A helical surface that mixes hydrophobic side chains with charged ones and exposed backbone poses a double problem: a binder must cover the greasy patches while giving partners to the polar groups it buries. Here that surface belongs to a helix-turn-helix transcriptional regulator from Candidatus Lokiarchaeota archaeon, and the binder is a nanobody.

Target: METPKKLENMRKELEIISEKTRYKILLTLLASEKSLSFSRLREILPSIPENNLNYHLKILKENNFIKNEKRIGYKRSEPRSFYSLSKKSIDLFDNLGLTAVKEEFQALFKQMT

Starting nanobody: QVQLQESGGGLVQPGGSLRLSCAASGDISNLNYLGWYRQSPGKQRELVATINAFGLAFHVYSVKGRFTISRENAKNAWYLQMNSLKPEDTGVYYCHARFAGGIDSWGQGTQVTVSS

All structures and binding outcomes here are computed predictions, with nothing measured in the laboratory. Numbering is sequential along each chain, not by an antibody scheme.

At the start, the binder's CDR2 loop lays L56 and F58 against target helices, while Y33 in CDR1 rests on target L96 and G97. The framework adds packing and a salt bridge from K64 to target E15. Each round makes substitutions in the running best, initially this nanobody.

Problem 1. What follows from changing F to A at position 54, L to P at 56 and F to M at 58, all in CDR2?

Solution. Predicted binding is far weaker, and the start is kept. Binder L56 had packed against target M10, R11, L14 and L96, and F58 against L14, I17, S18, Y23, L96 and L98. The variant cannot be placed reliably; lost aromatic surface and proline's restricted backbone are both plausible causes.

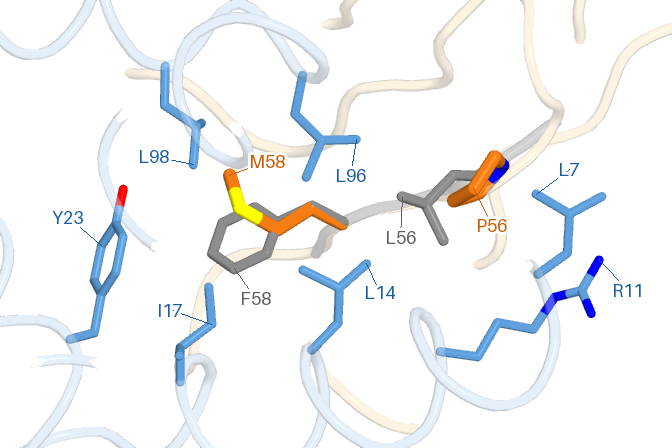
F to M at 58 and L to P at 56, overlaid on the earlier pose near L14 and Y23, with old side chains gray, new ones orange and target residues blue. Dashes in these pictures mark polar contacts in a single prediction; the discussion ignores those that don't recur across predictions.

Problem 2. How does CDR2 respond to L to W at position 56, F to N at 58 and H to S at 59?

Solution. The variant ranks far lower, with no dependable pose. Binder H59 only grazed target S18, so suspicion falls on crowding at 56 or a polar amide facing target leucines at 58.

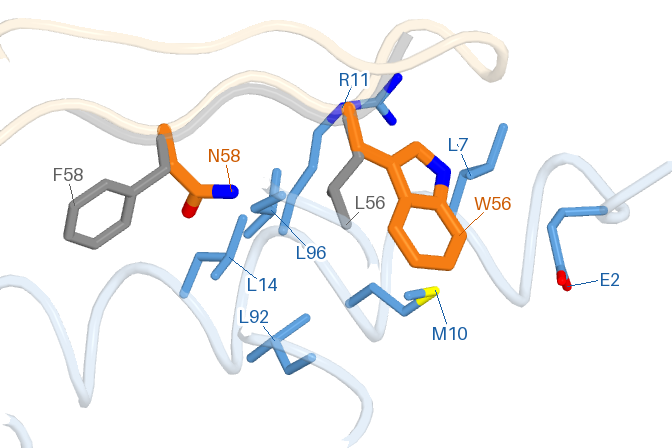
F to N at 58 and L to W at 56, overlaid on the earlier pose near target M10, L14 and L96.

Problem 3. What about Y to G at position 33 in CDR1, with N to A at 52 in CDR2?

Solution. The pair is predicted to impair binding severely, leaving the pose uncertain. Glycine removes the ring that covered target L96 and G97, and alanine removes an amide that brushed N95 and L96. Either could matter.

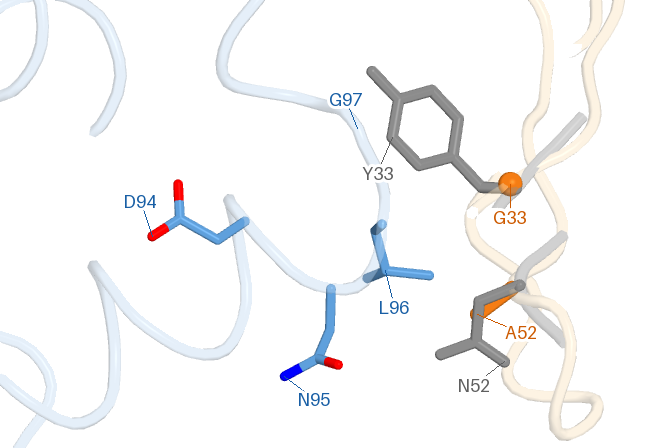
Y to G at 33 and N to A at 52, overlaid on the earlier pose near target N95, L96 and G97.

Problem 4. What does N to K at position 52 do alone?

Solution. It ranks far lower and yields no trustworthy complex. The asparagine's faint contact with target N95 and L96 does not explain so large a loss, though a long, charged lysine may not fit there.

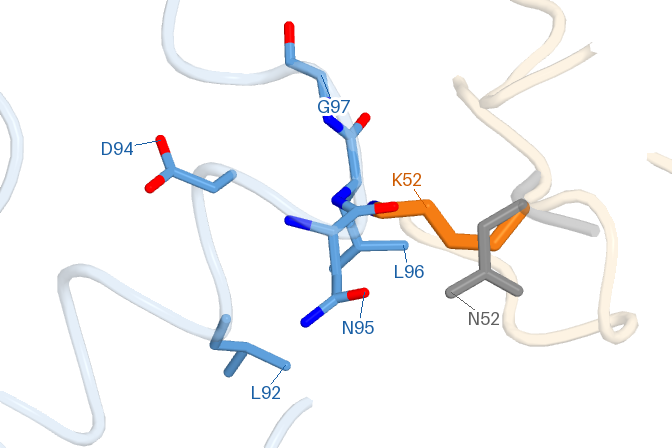
N to K at 52, overlaid on the earlier pose near target N95 and L96.

Problem 5. How does Y to N at position 33 fare with F to Y at 54?

Solution. Predicted binding is stronger, making this the running best. Binder N33 trades packing on target L96 and G97 for packing and a backbone hydrogen bond at N95. Where F54 skimmed target M1 and L7, Y54 lies against E2 and L7 and hydrogen-bonds to E2. Framework Y37 and R45 gain hydrogen bonds to target G97 and E104 respectively, while T50 loses its bond to L96. The new polar pairings probably help, but neither substitution can take sole credit.

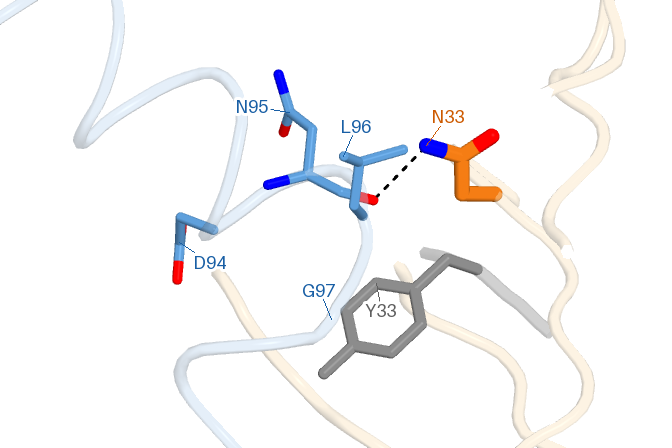
Y to N at 33, beside target N95, L96 and G97.

Problem 6. What comes of T to A at position 50, L to I at 56 and F to H at 58, all in CDR2?

Solution. They are predicted to diminish binding greatly, and no clear pose emerges. Alanine shortens a side chain that touched target L96, and histidine offers a smaller, more polar ring to L14, I17 and Y23. The effects cannot be separated.

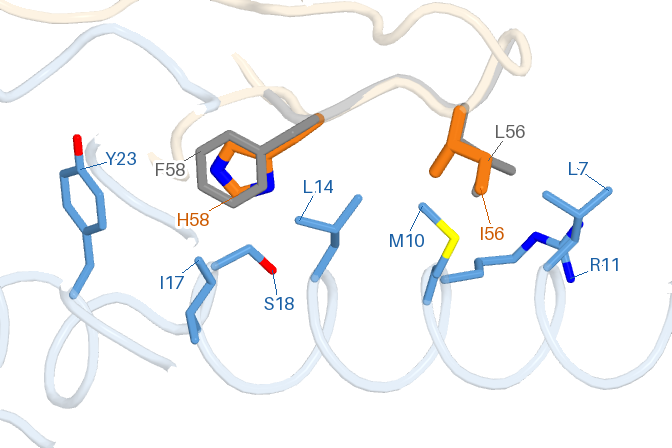
F to H at 58 and L to I at 56, overlaid on the earlier pose near target M10, L14 and Y23.

Problem 7. Does D to F at position 104, in CDR3, change anything?

Solution. Predicted binding is about the same, so the running best stands. Binder D104 hardly reached target A100, and phenylalanine finds no lasting partner. A salt bridge from binder R45 to target E104 disappears without evident net cost.

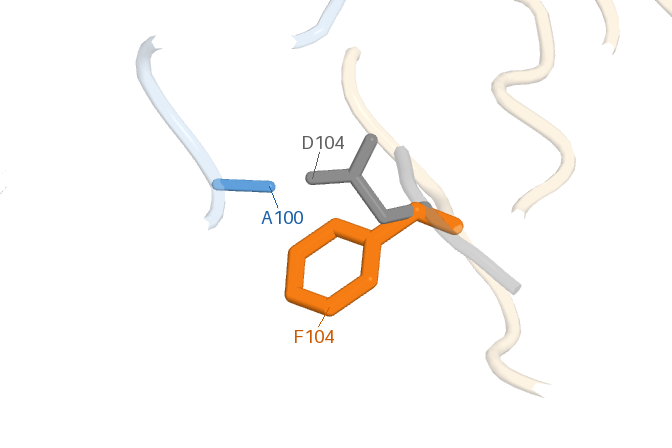
D to F at 104, with target A100.

Problem 8. What is the effect of F to Y at position 58?

Solution. Predicted binding is much weaker, with no reliable placement. Phenylalanine sat among target L14, I17, S18 and Y23. Tyrosine adds only a hydroxyl, suggesting that this mostly nonpolar site lacks room or a partner for it.

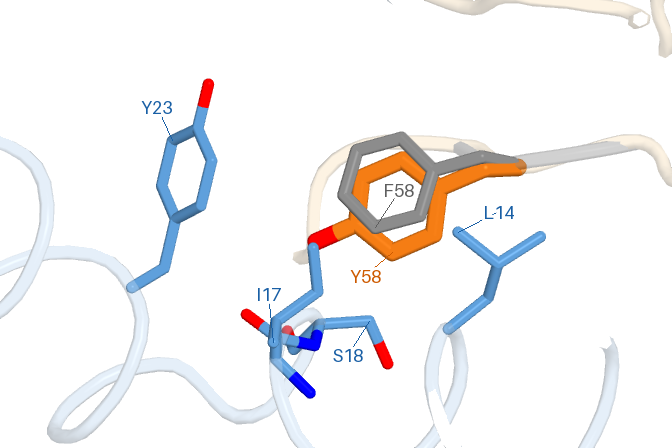
F to Y at 58, overlaid on the earlier pose among target L14, I17, S18 and Y23.

Problem 9. Where does a design with N to L at position 33, T to G at 50 and Y to N at 54 rank?

Solution. It ranks far lower, and its pose is unresolved. Leucine's side chain cannot hydrogen-bond to target N95, glycine has no side chain to lay on L96, and asparagine may be too short to bond with E2.

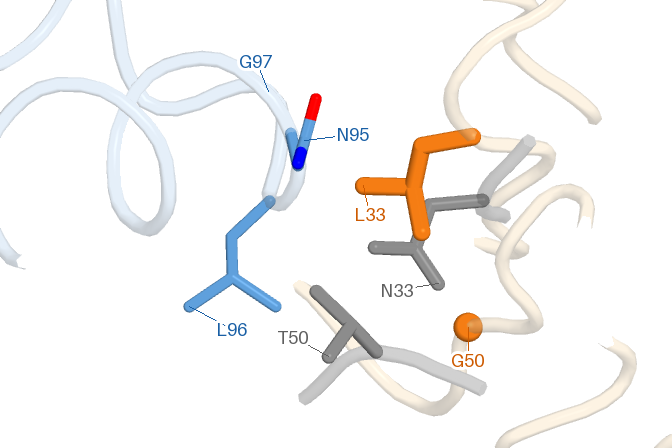
N to L at 33 and T to G at 50, near target N95, L96 and G97.

Problem 10. What happens with L to V at position 56?

Solution. Valine is predicted to improve binding and joins the running best. It touches target M10 and R11 just as leucine did, so the contacts do not explain the gain. Its compact, beta-branched shape may suit the local backbone.

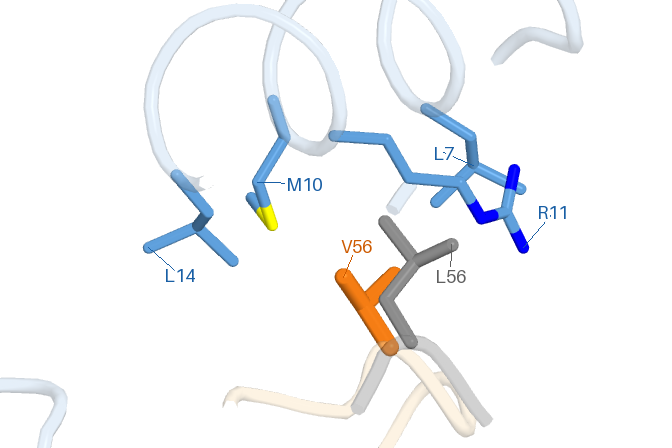
L to V at 56, beside target M10 and R11.

Problem 11. How do F to R at position 58 and D to N at 104 fare together?

Solution. Predicted binding is far weaker, without a credible pose. Position 104 scarcely touched the target and tolerated change in round 7. The likelier cause is arginine's charge where phenylalanine met target L14, I17 and L96.

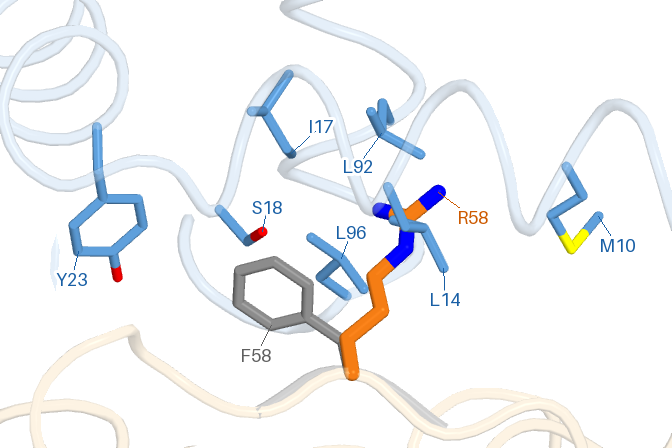
F to R at 58, overlaid on the earlier pose near target L14, I17 and L96.

Problem 12. And F to A at position 58 alone?

Solution. This is predicted to impair binding sharply, and the binder has no settled placement. A methyl group presumably cannot fill the ring's space between target L14, I17, S18, Y23 and L96.

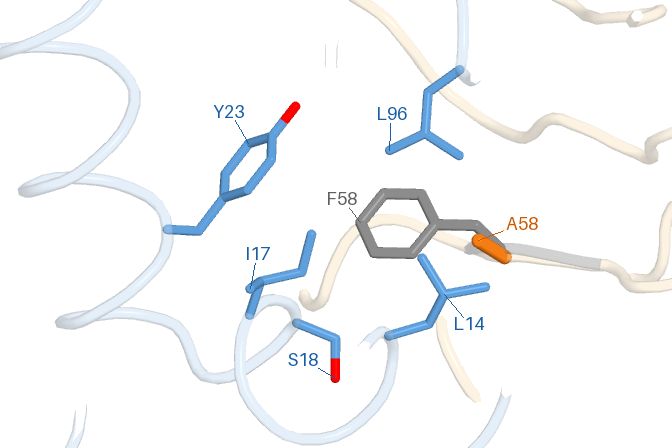
F to A at 58, overlaid on the earlier pose near target L14, Y23 and L96.

Problem 13. What results from A to G at position 53 in CDR2, with A to P at 100 and D to F at 104 in CDR3?

Solution. The combination is predicted to boost binding, and all three enter the running best. None of the new residues holds a steady target contact. Elsewhere, binder Y37 and H96 gain packing against target A100, and T50 regains its bond to the L96 backbone, while binder W106 leaves target V101. Glycine and proline may act through loop shape, since the substitution at 104 was neutral alone in an earlier design.

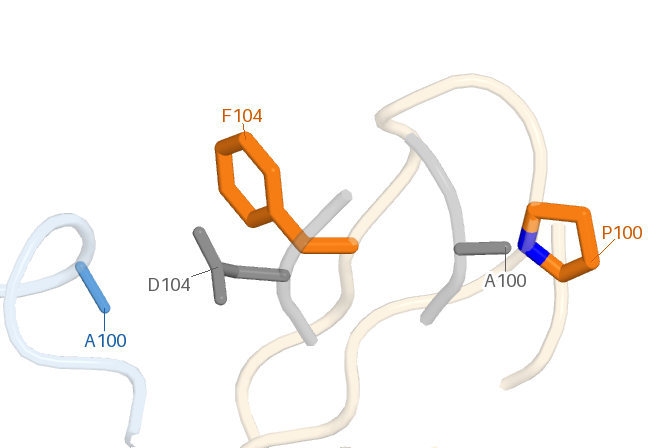
D to F at 104 and A to P at 100 in the binder, with the target's A100.

Problem 14. What do N to Y at position 33, T to I at 50 and Y to N at 54 achieve?

Solution. The design ranks far lower. Binder Y33 covers target L96 and G97, bonding to the backbone of G97 instead of N95. I50 packs against target L98 without threonine's bond to L96, and N54 still touches target E2 and L7 but makes no hydrogen bond. Framework Y37, Q44 and R45 also lose packing. These losses together probably outweigh the new contacts.

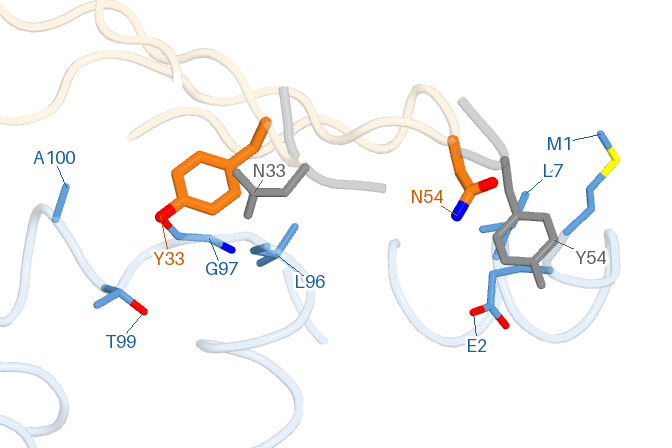
N to Y at 33 and Y to N at 54, near target E2, L7, L96 and G97.

Problem 15. How does Y to L at position 54 perform by itself?

Solution. It is predicted to diminish binding greatly. Leucine keeps the packing against target E2 and L7 but loses the hydrogen bond to E2. Binder T50 and R98 lose their bonds to the target backbone, and Y37 leaves target A100, although W106 regains V101. Tyrosine's reach and hydroxyl may therefore help seat the wider interface.

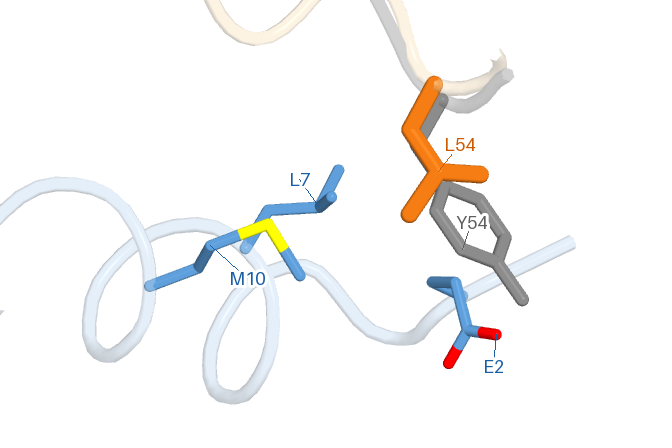
Y to L at 54, beside target E2, L7 and M10.

Problem 16. What follows from Y to K at position 54, G to W at 55 and F to V at 58, all in CDR2?

Solution. Predicted binding is far weaker, with no convincing pose, and the running best stays. The rings that met target E2 and L7 and the patch around L14 are both gone, which could suffice. Binder G55 had no stable contact, so tryptophan's role is unknown.

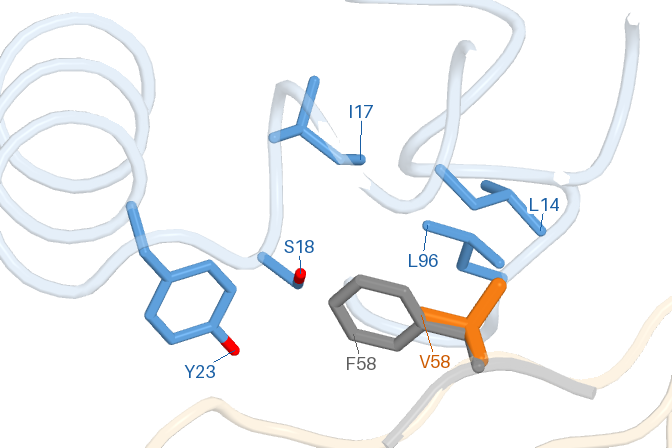
F to V at 58, overlaid on the earlier pose near target L14, I17 and Y23.

The overall best is the design from round 13, which ranks far higher than the start and carries N33, G53, Y54, V56, P100 and F104.

Final nanobody: QVQLQESGGGLVQPGGSLRLSCAASGDISNLNNLGWYRQSPGKQRELVATINGYGVAFHVYSVKGRFTISRENAKNAWYLQMNSLKPEDTGVYYCHARFPGGIFSWGQGTQVTVSS

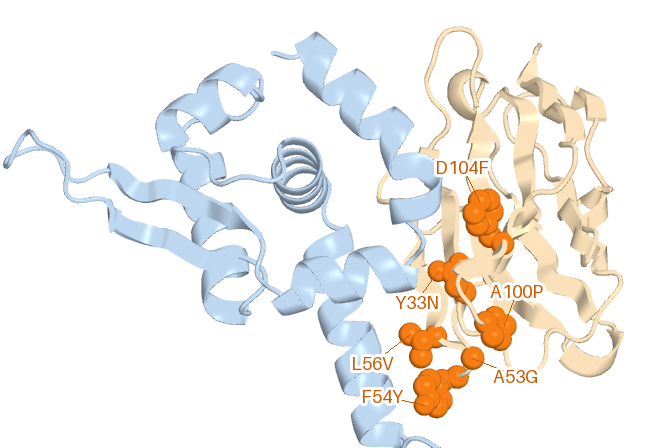
The final complex, with the target pale blue, the binder pale orange and side chains that differ from the start as orange spheres.

The predictions favor a hydrophobic center surrounded by well-placed hydrogen bonds. At binder position 58, they favor phenylalanine against target L14, I17, S18, Y23 and L96, with a compact valine at 56 against M10 and R11. Around it, they favor tyrosine at 54 reaching target E2. Asparagine at 33 and threonine at 50 bond to the target backbone at N95 and L96, though neither is tested alone.

The modelled interface also draws on binder Y37 at target G97, and on salt bridges from binder R45, K64 and R98 to target E104, E15 and D94, none probed by substitution. Loop residues without direct contacts are worth varying. The predictions argue against shrinking F58 or making it more polar, against lysine at 52, and against trading the tyrosine at 54 for hydrophobic packing alone.